# Shaping a Minibinder Against a Bacterial UPF0033 Domain

A cysteine stood apart at the binding site on this bacterial UPF0033 domain-containing protein: it lay in a loop, while the rest of the site lay on helices. Facing that surface was a minibinder of 65 residues, which was altered in successive variants, each built on the running best and compared with it. Nothing was measured at the bench, and every structure and every effect on binding described here was predicted by a model.

Target sequence: MGLFSKKTEPAHGAGQSTQAVLPDGTRLVIKQQINCLGDSCPRPQLMTKKALSTAVPGDAFEVLIDNATSMEAIPPMMKDLRSSHLATVRADRCWHVYVRKD

Starting binder sequence: PSMEEIAEALRSQQRAMQYIIELLERRVEAKRNAGEPEDEELEDILMLQKIAYYTFNAIKRRILQ

The predicted pose of the binder on its target:
Amino acid sequence: MGLFSKKTEPAHGAGQSTQAVLPDGTRLVIKQQINCLGDSCPRPQLMTKKALSTAVPGDAFEVLIDNATSMEAIPPMMKDLRSSHLATVRADRCWHVYVRKD
Amino acid sequence: PSMEEIAEALRSQQRAMQYIIELLERRVEAKRNAGEPEDEELEDILMLQKIAYYTFNAIKRRILQ
């Protein structure tokens, strides 16, 4: 049995950031969704690094990845980026990786 | 090659990548301890090597179970 995860769509509102509800119930404001669907290593890793390198503390990102190797490589990068891996959520054909700048 | 030979080759490459990262980390730390300004290019090289290392670890895990 796999863990099913539900992404809560953000409330409607022009100019507002999206929101996600993590598996532990935490509500997270997503500053940017980083679309890495169809990408091979190392592009998802590099895009995640780029976003976190210019982020301010508290900024959170949702990375969409359908390459398992790239998805598995992102959590161990986080300490080097002064960031935290919050969750990896399996969706139908991809993973949603949630990270936050410390 | 046998699975044992493949596993040893992967572990050997993993050790080599770790050693390179350790050398780069020591150089970064030495420059910081000397009060030098941040070397942006050196920091980028170190991060790219770490990305490659974490990616390799994921590949190795998938190959070896």

The starting binder met the target with its second helix. Binder Met47 and Lys50 lay near target Asp80, binder Ile51, Tyr54 and Thr55 filled the middle of the interface, and binder Ala58 and Ile59 rested on target Thr69. The target's loop cysteine, Cys41, sat against binder Thr55.

## The contact face of the second helix

For K50H, the predicted verdict was much worse binding. The binder's Lys50 had rested against target Asp80 and formed a salt bridge with it, whereas the histidine variant could not be placed on the target with confidence. Histidine is shorter than lysine and mostly uncharged at neutral pH, so it probably lacked both the reach and the charge to pair with the aspartate. The starting design remained the running best.

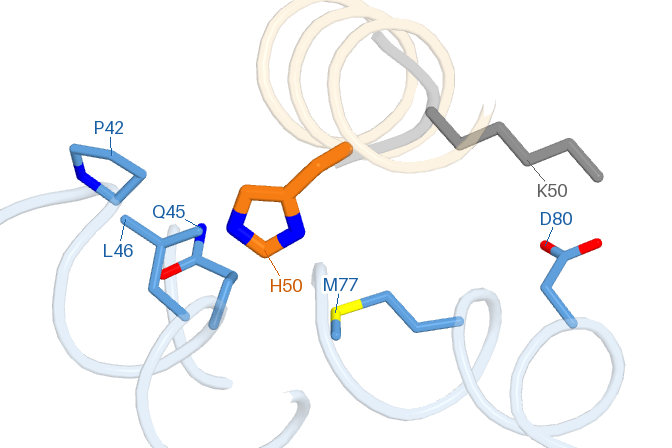
K50H is laid onto the earlier design's pose, with the old side chain in gray, the new one in orange, and target residues including Gln45, Met77 and Asp80 in blue. Each close-up shows one of several predicted models, with close polar atoms joined by dashes; the text goes by what most predictions agree on, which may be fewer bonds.

When the binder was modified through M47S, its computed affinity fell sharply. Binder Met47 had lain across target Lys49, Asp80 and Leu81, and with serine no reliable pose emerged. Methionine can cover both a leucine and the hydrocarbon stem of a lysine, and a small polar side chain probably left that patch exposed.

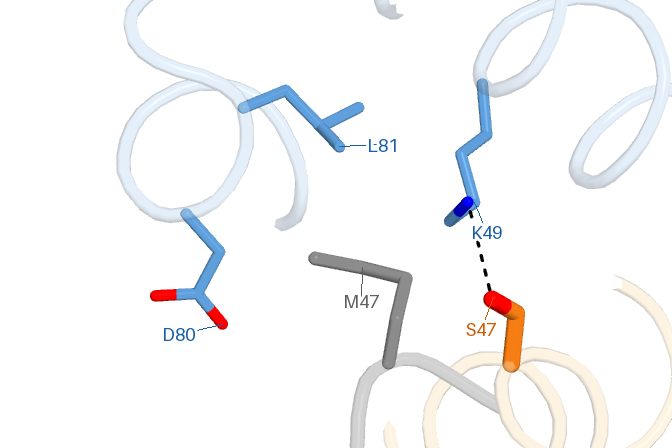
M47S is shown beside target Lys49, Asp80 and Leu81.

Following Y54Q, the binder was expected to hold the target far less tightly. Binder Tyr54 had pressed against target Pro76 and Met77 while hydrogen bonding to Asp80. Glutamine can also form hydrogen bonds, but the variant had no convincing bound arrangement, which suggested that a flexible amide was a poor substitute for a broad ring with a polar tip.

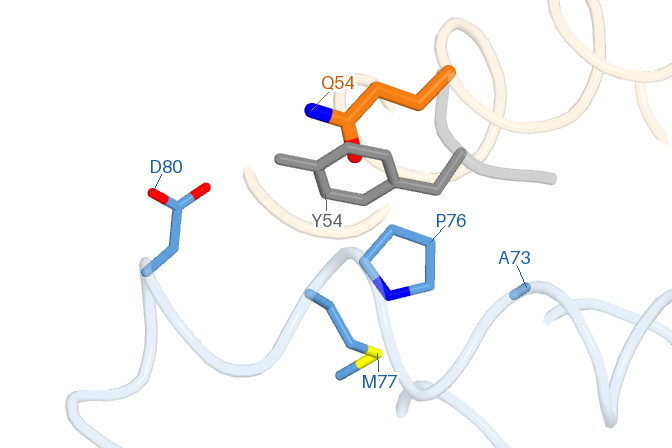
Y54Q is shown with target Ala73, Pro76, Met77 and Asp80.

According to the model, A58L appeared to compromise binding severely. The methyl group of binder Ala58 had sat against target Thr69, and leucine left the binder's placement uncertain. An interface alanine can mark a spot where the partners approach closely, and the larger side chain may simply have lacked room.

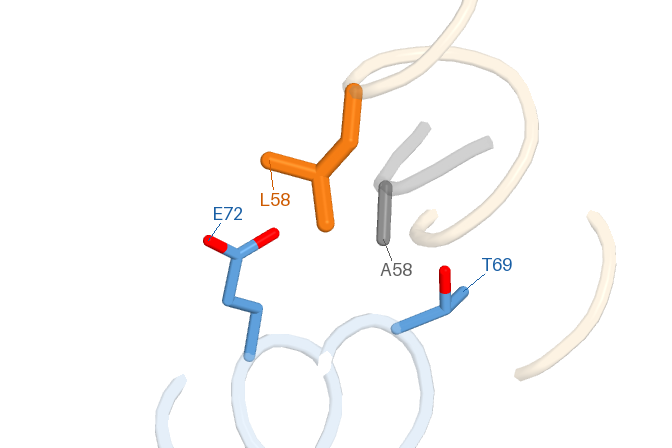
A58L is shown next to target Thr69 and Glu72.

When M47N was assessed, the variant fell far short of the running best in predicted binding. No dependable pose replaced the one in which binder Met47 touched target Lys49, Asp80 and Leu81. Asparagine is larger than serine but also polar, so both results pointed to a need for nonpolar surface at this position.

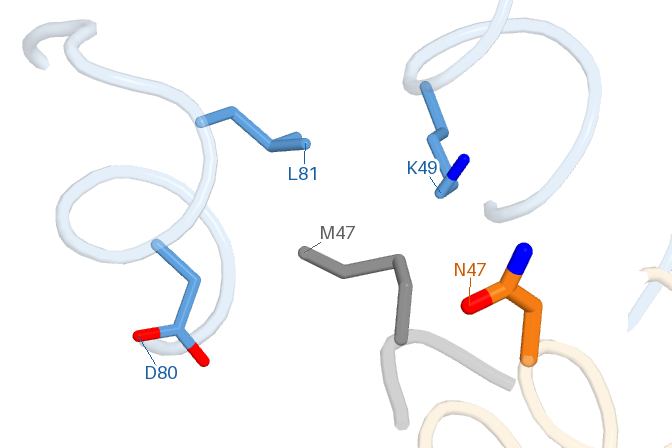
M47N is shown with target Lys49, Asp80 and Leu81.

The computed verdict on Y54F was a large loss of binding. Phenylalanine retained the ring that binder Tyr54 had laid on target Pro76 and Met77, yet the model could no longer settle on a complex. Because only the hydroxyl had been removed, the result suggested that its hydrogen bond to target Asp80 mattered a great deal.

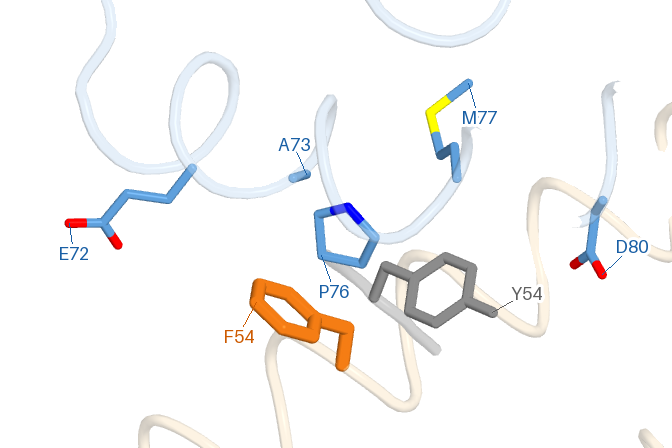
Y54F is shown among target Glu72, Ala73, Pro76, Met77 and Asp80.

## The end of the helix near target Thr69

With the binder altered through A58I/I59L, predicted affinity fell. Binder Ala58 and Ile59 had both leaned on target Thr69, and the variant gave no trustworthy pose. Crowding at position 58 would have been consistent with A58L, but the replacements came together and their effects could not be separated.

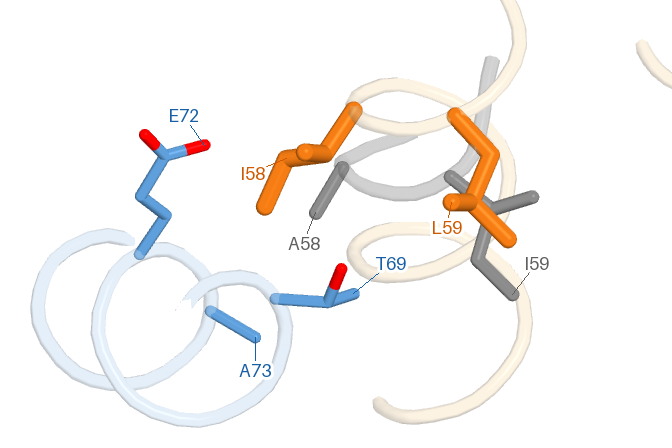
A58I/I59L is shown with target Thr69, Glu72 and Ala73.

After R62M, the binder was predicted to bind less tightly. Binder Arg62 had only grazed target Ala68, Thr69 and Glu72, yet with methionine the docking became uncertain. Such light contacts did not readily explain the loss, although the arginine's positive charge may have offered a longer-range attraction to the target's Glu72.

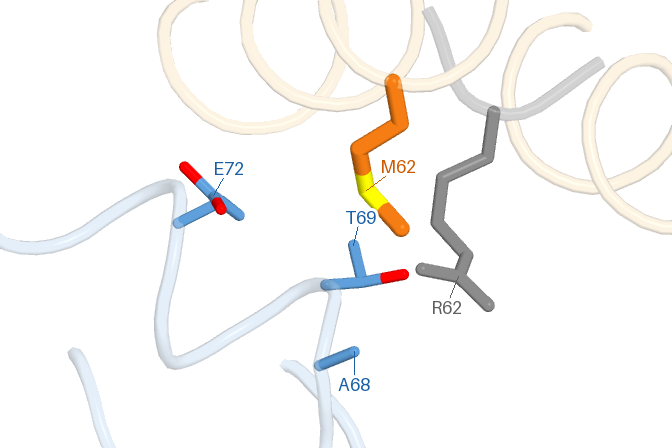
R62M is shown near target Ala68, Thr69 and Glu72.

## The central interface and its surroundings

In the calculations, A16K appeared to boost binding. Position 16 lay in the binder's first helix, where neither alanine nor lysine kept up any contact with the target, so the contacts did not explain the gain. The variant became the running best, and Lys16 was carried forward.

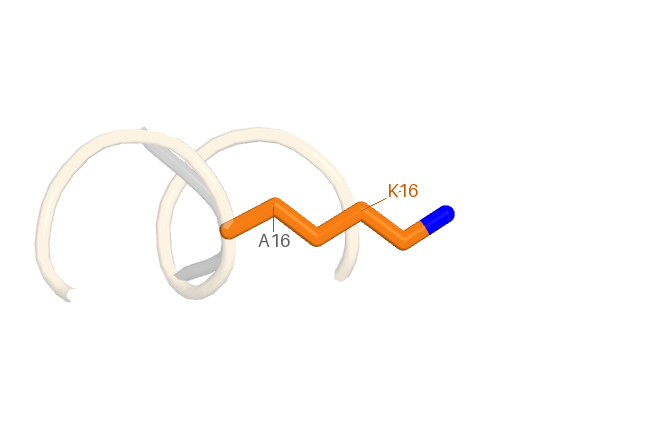
A16K is shown with no target residue close enough to be drawn.

On assessment, Y54V greatly underperformed the running best in modelled binding. Binder Tyr54 had covered target Pro76 and Met77 and reached Asp80, while the valine variant could not be positioned reliably. Valine is short, has no hydroxyl and is less comfortable in a helix, so nonpolar character alone seemed insufficient here.

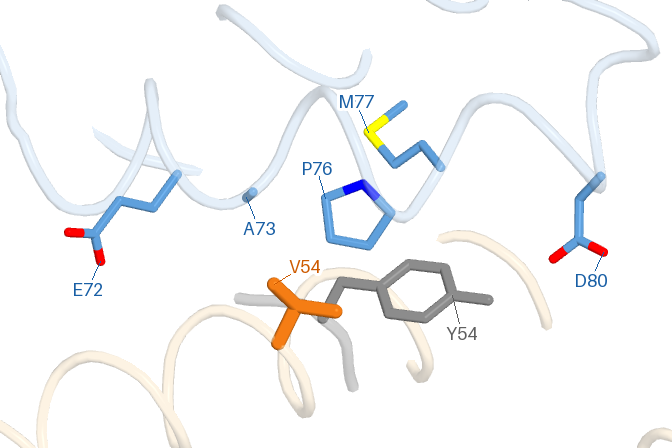
Y54V is shown with target Glu72, Ala73, Pro76, Met77 and Asp80.

For E40P/M47L, the predicted verdict was greatly improved binding. Binder position 40, earlier in the second helix, made no lasting contact with the target as either glutamate or proline. Binder Leu47 kept the methionine's packing against target Lys49 and Leu81 but no longer touched Asp80. Nearby, binder Asp44 gained a salt bridge to target Lys49, and binder Leu48 settled against the same lysine.

That arrangement suited lysine's two parts, a hydrocarbon stem and a charged tip. Leucine may have seated the helix better while preserving the nonpolar surface that serine and asparagine lacked, and proline may have adjusted the backbone upstream. Neither replacement was tried alone, so the credit belonged to the pair, and both entered the running best.

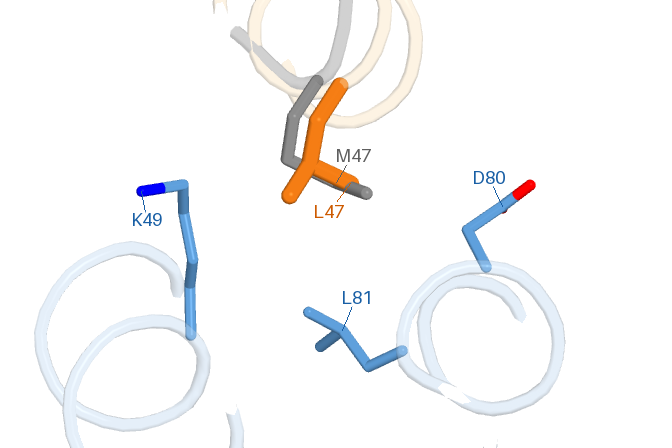
The M47L replacement is shown with target Lys49, Asp80 and Leu81.

Once the binder was changed through I51L/Y54Q, its computed affinity dropped steeply. Binder Ile51 had nestled among target Gln45, Lys49 and Met77, and binder Tyr54 had lain against Pro76, Met77 and Asp80, hydrogen bonding to the last. The variant had no well-defined pose. Y54Q had already been very damaging alone in the starting design, so this result said little about leucine at position 51.

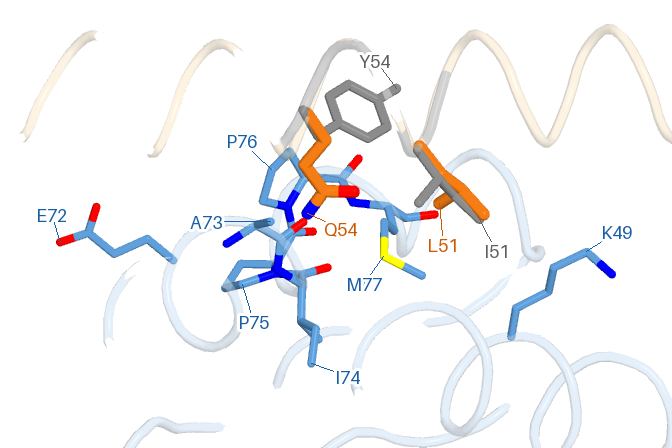
I51L/Y54Q is laid onto the earlier design's pose, with target residues including Lys49, Ala73, Pro76 and Met77.

Following N57L, the binder was expected to grip the target less tightly. Neither asparagine nor leucine at this second-helix position touched the target consistently. However, binder Arg62, which by now rested on target Thr69 in the running best, lost that contact. The replacement may therefore have acted indirectly, by shifting how the end of the helix sat.

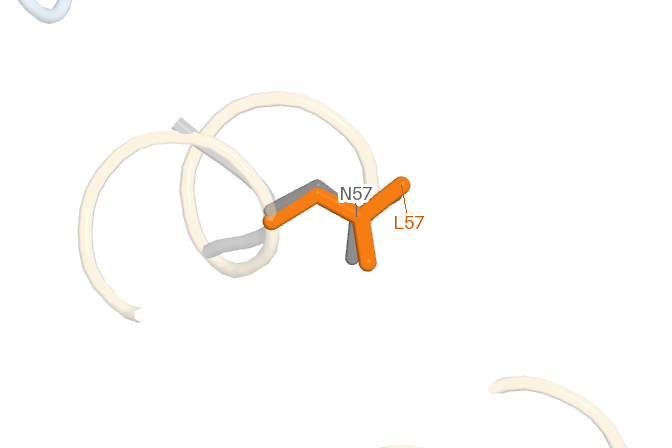
N57L is shown without target residues, none being near enough to draw.

## Across target Cys41, Pro76 and Thr69

By the model's account, T55R/R62N appeared to weaken binding greatly. Binder Thr55 had touched target Cys41 and hydrogen bonded to Gln45, while binder Arg62 had rested on target Thr69. No credible complex emerged with the new pair. Arginine may have been too bulky for the threonine's place, and asparagine too short to stand in at position 62, but neither could be blamed individually.

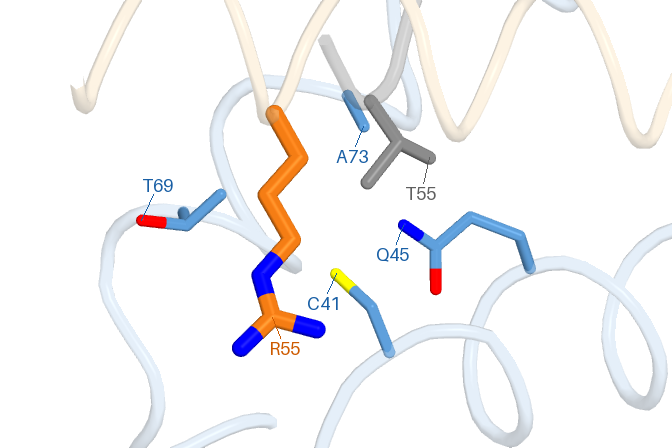
The T55R replacement is shown with target Cys41, Gln45, Thr69 and Ala73.

When L47D/T55L was evaluated, its predicted binding was far below that of the running best. Binder Asp47 still lay against target Lys49 and formed a salt bridge with it, but gave up the leucine's contact with Leu81. Binder Leu55 stayed on target Cys41 and reached Thr69 and Ala73, at the cost of the threonine's hydrogen bond to Gln45.

The changes spread along the helix. Binder Ile51 picked up target Leu46 and binder Tyr54 picked up target Ala73, while target Lys49 lost its salt bridge with binder Asp44 and its packing against binder Leu48 and Ile51. The new contacts apparently did not repay those they displaced, although each replacement's share of the loss remained unknown.

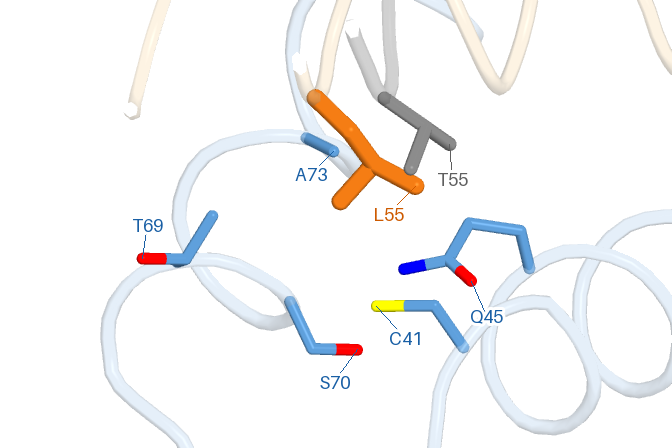
The T55L replacement is shown with target Cys41, Gln45, Thr69, Ser70 and Ala73.

The modelled verdict on Y54I was much weaker binding. Binder Tyr54 had spanned target Pro76, Met77 and Asp80, and isoleucine left the bound position unresolved. Like glutamine, phenylalanine and valine, it could not supply an aromatic ring and a hydroxyl together, which seemed to be what this spot required.

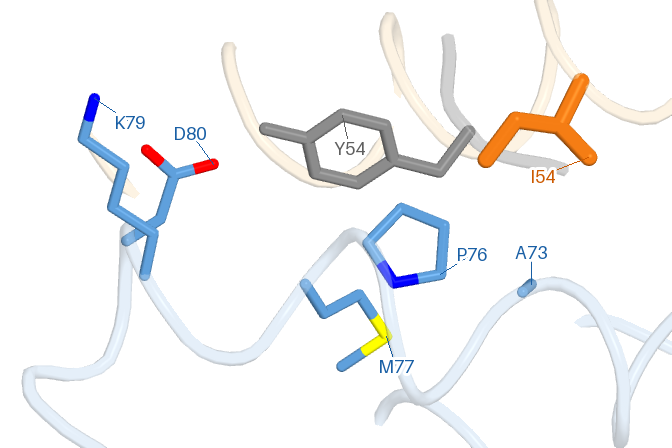
Y54I is shown with target Ala73, Pro76, Met77, Lys79 and Asp80.

When the binder was modified through I59S, its predicted affinity rose. Binder Ile59 had pressed on target Thr69, whereas serine only brushed it. The lighter contact did not itself explain the gain, though a smaller side chain may have let neighbouring residues settle more comfortably. Ser59 was carried into the running best.

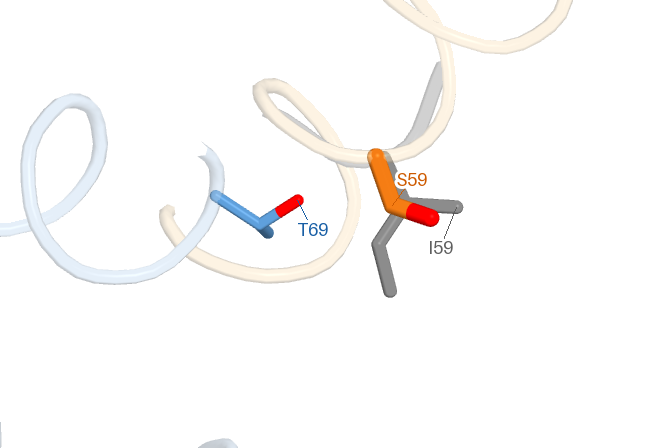
I59S is shown beside target Thr69.

## The interface as a whole

The overall best design carried A16K/E40P/M47L/I59S. It was predicted to bind far better than the starting design, and its interface was modelled with confidence.

Final binder sequence: PSMEEIAEALRSQQRKMQYIIELLERRVEAKRNAGEPEDPELEDILLLQKIAYYTFNASKRRILQ

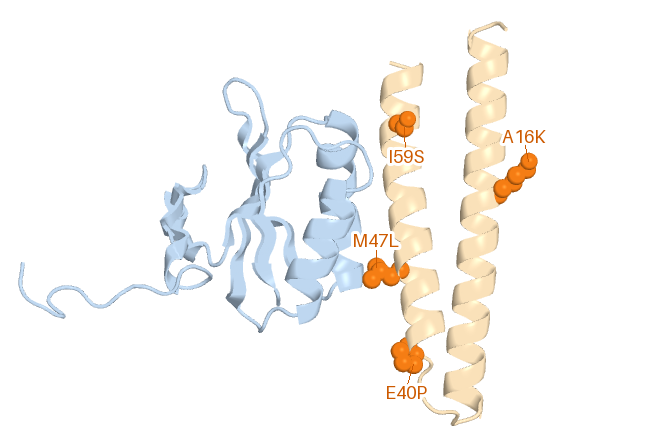
The whole final complex is shown with the target in pale blue, the binder in pale orange, and the side chains that differ from the start as orange spheres.

The predictions favored a helix centred on binder Tyr54, with its ring against target Pro76 and Met77 and its hydroxyl bonded to Asp80. They also favored a long, positive side chain at binder position 50 to pair with that aspartate. Around target Lys49, the best arrangement combined the nonpolar binder residues Leu47, Leu48 and Ile51 with the negative charge of Asp44. Binder Thr55 supplied a compact polar side chain that touched target Cys41 and hydrogen bonded to Gln45, although it was never replaced on its own.

Near target Thr69, the predictions favored small residues at binder positions 58 and 59. In the final complex, binder Ala58 lay against target Thr69 and Glu72, binder Arg61 formed a salt bridge with target Glu72, and binder Arg62 rested on target Ala68 and Thr69.

Among the binder replacements tried, the predictions argued against every substitute for Tyr54, histidine at 50, polar residues at 47, added bulk at 58, leucine at 57 and removal of Arg62. Large side chains at 55 also looked unfavorable, on the weaker evidence of paired replacements.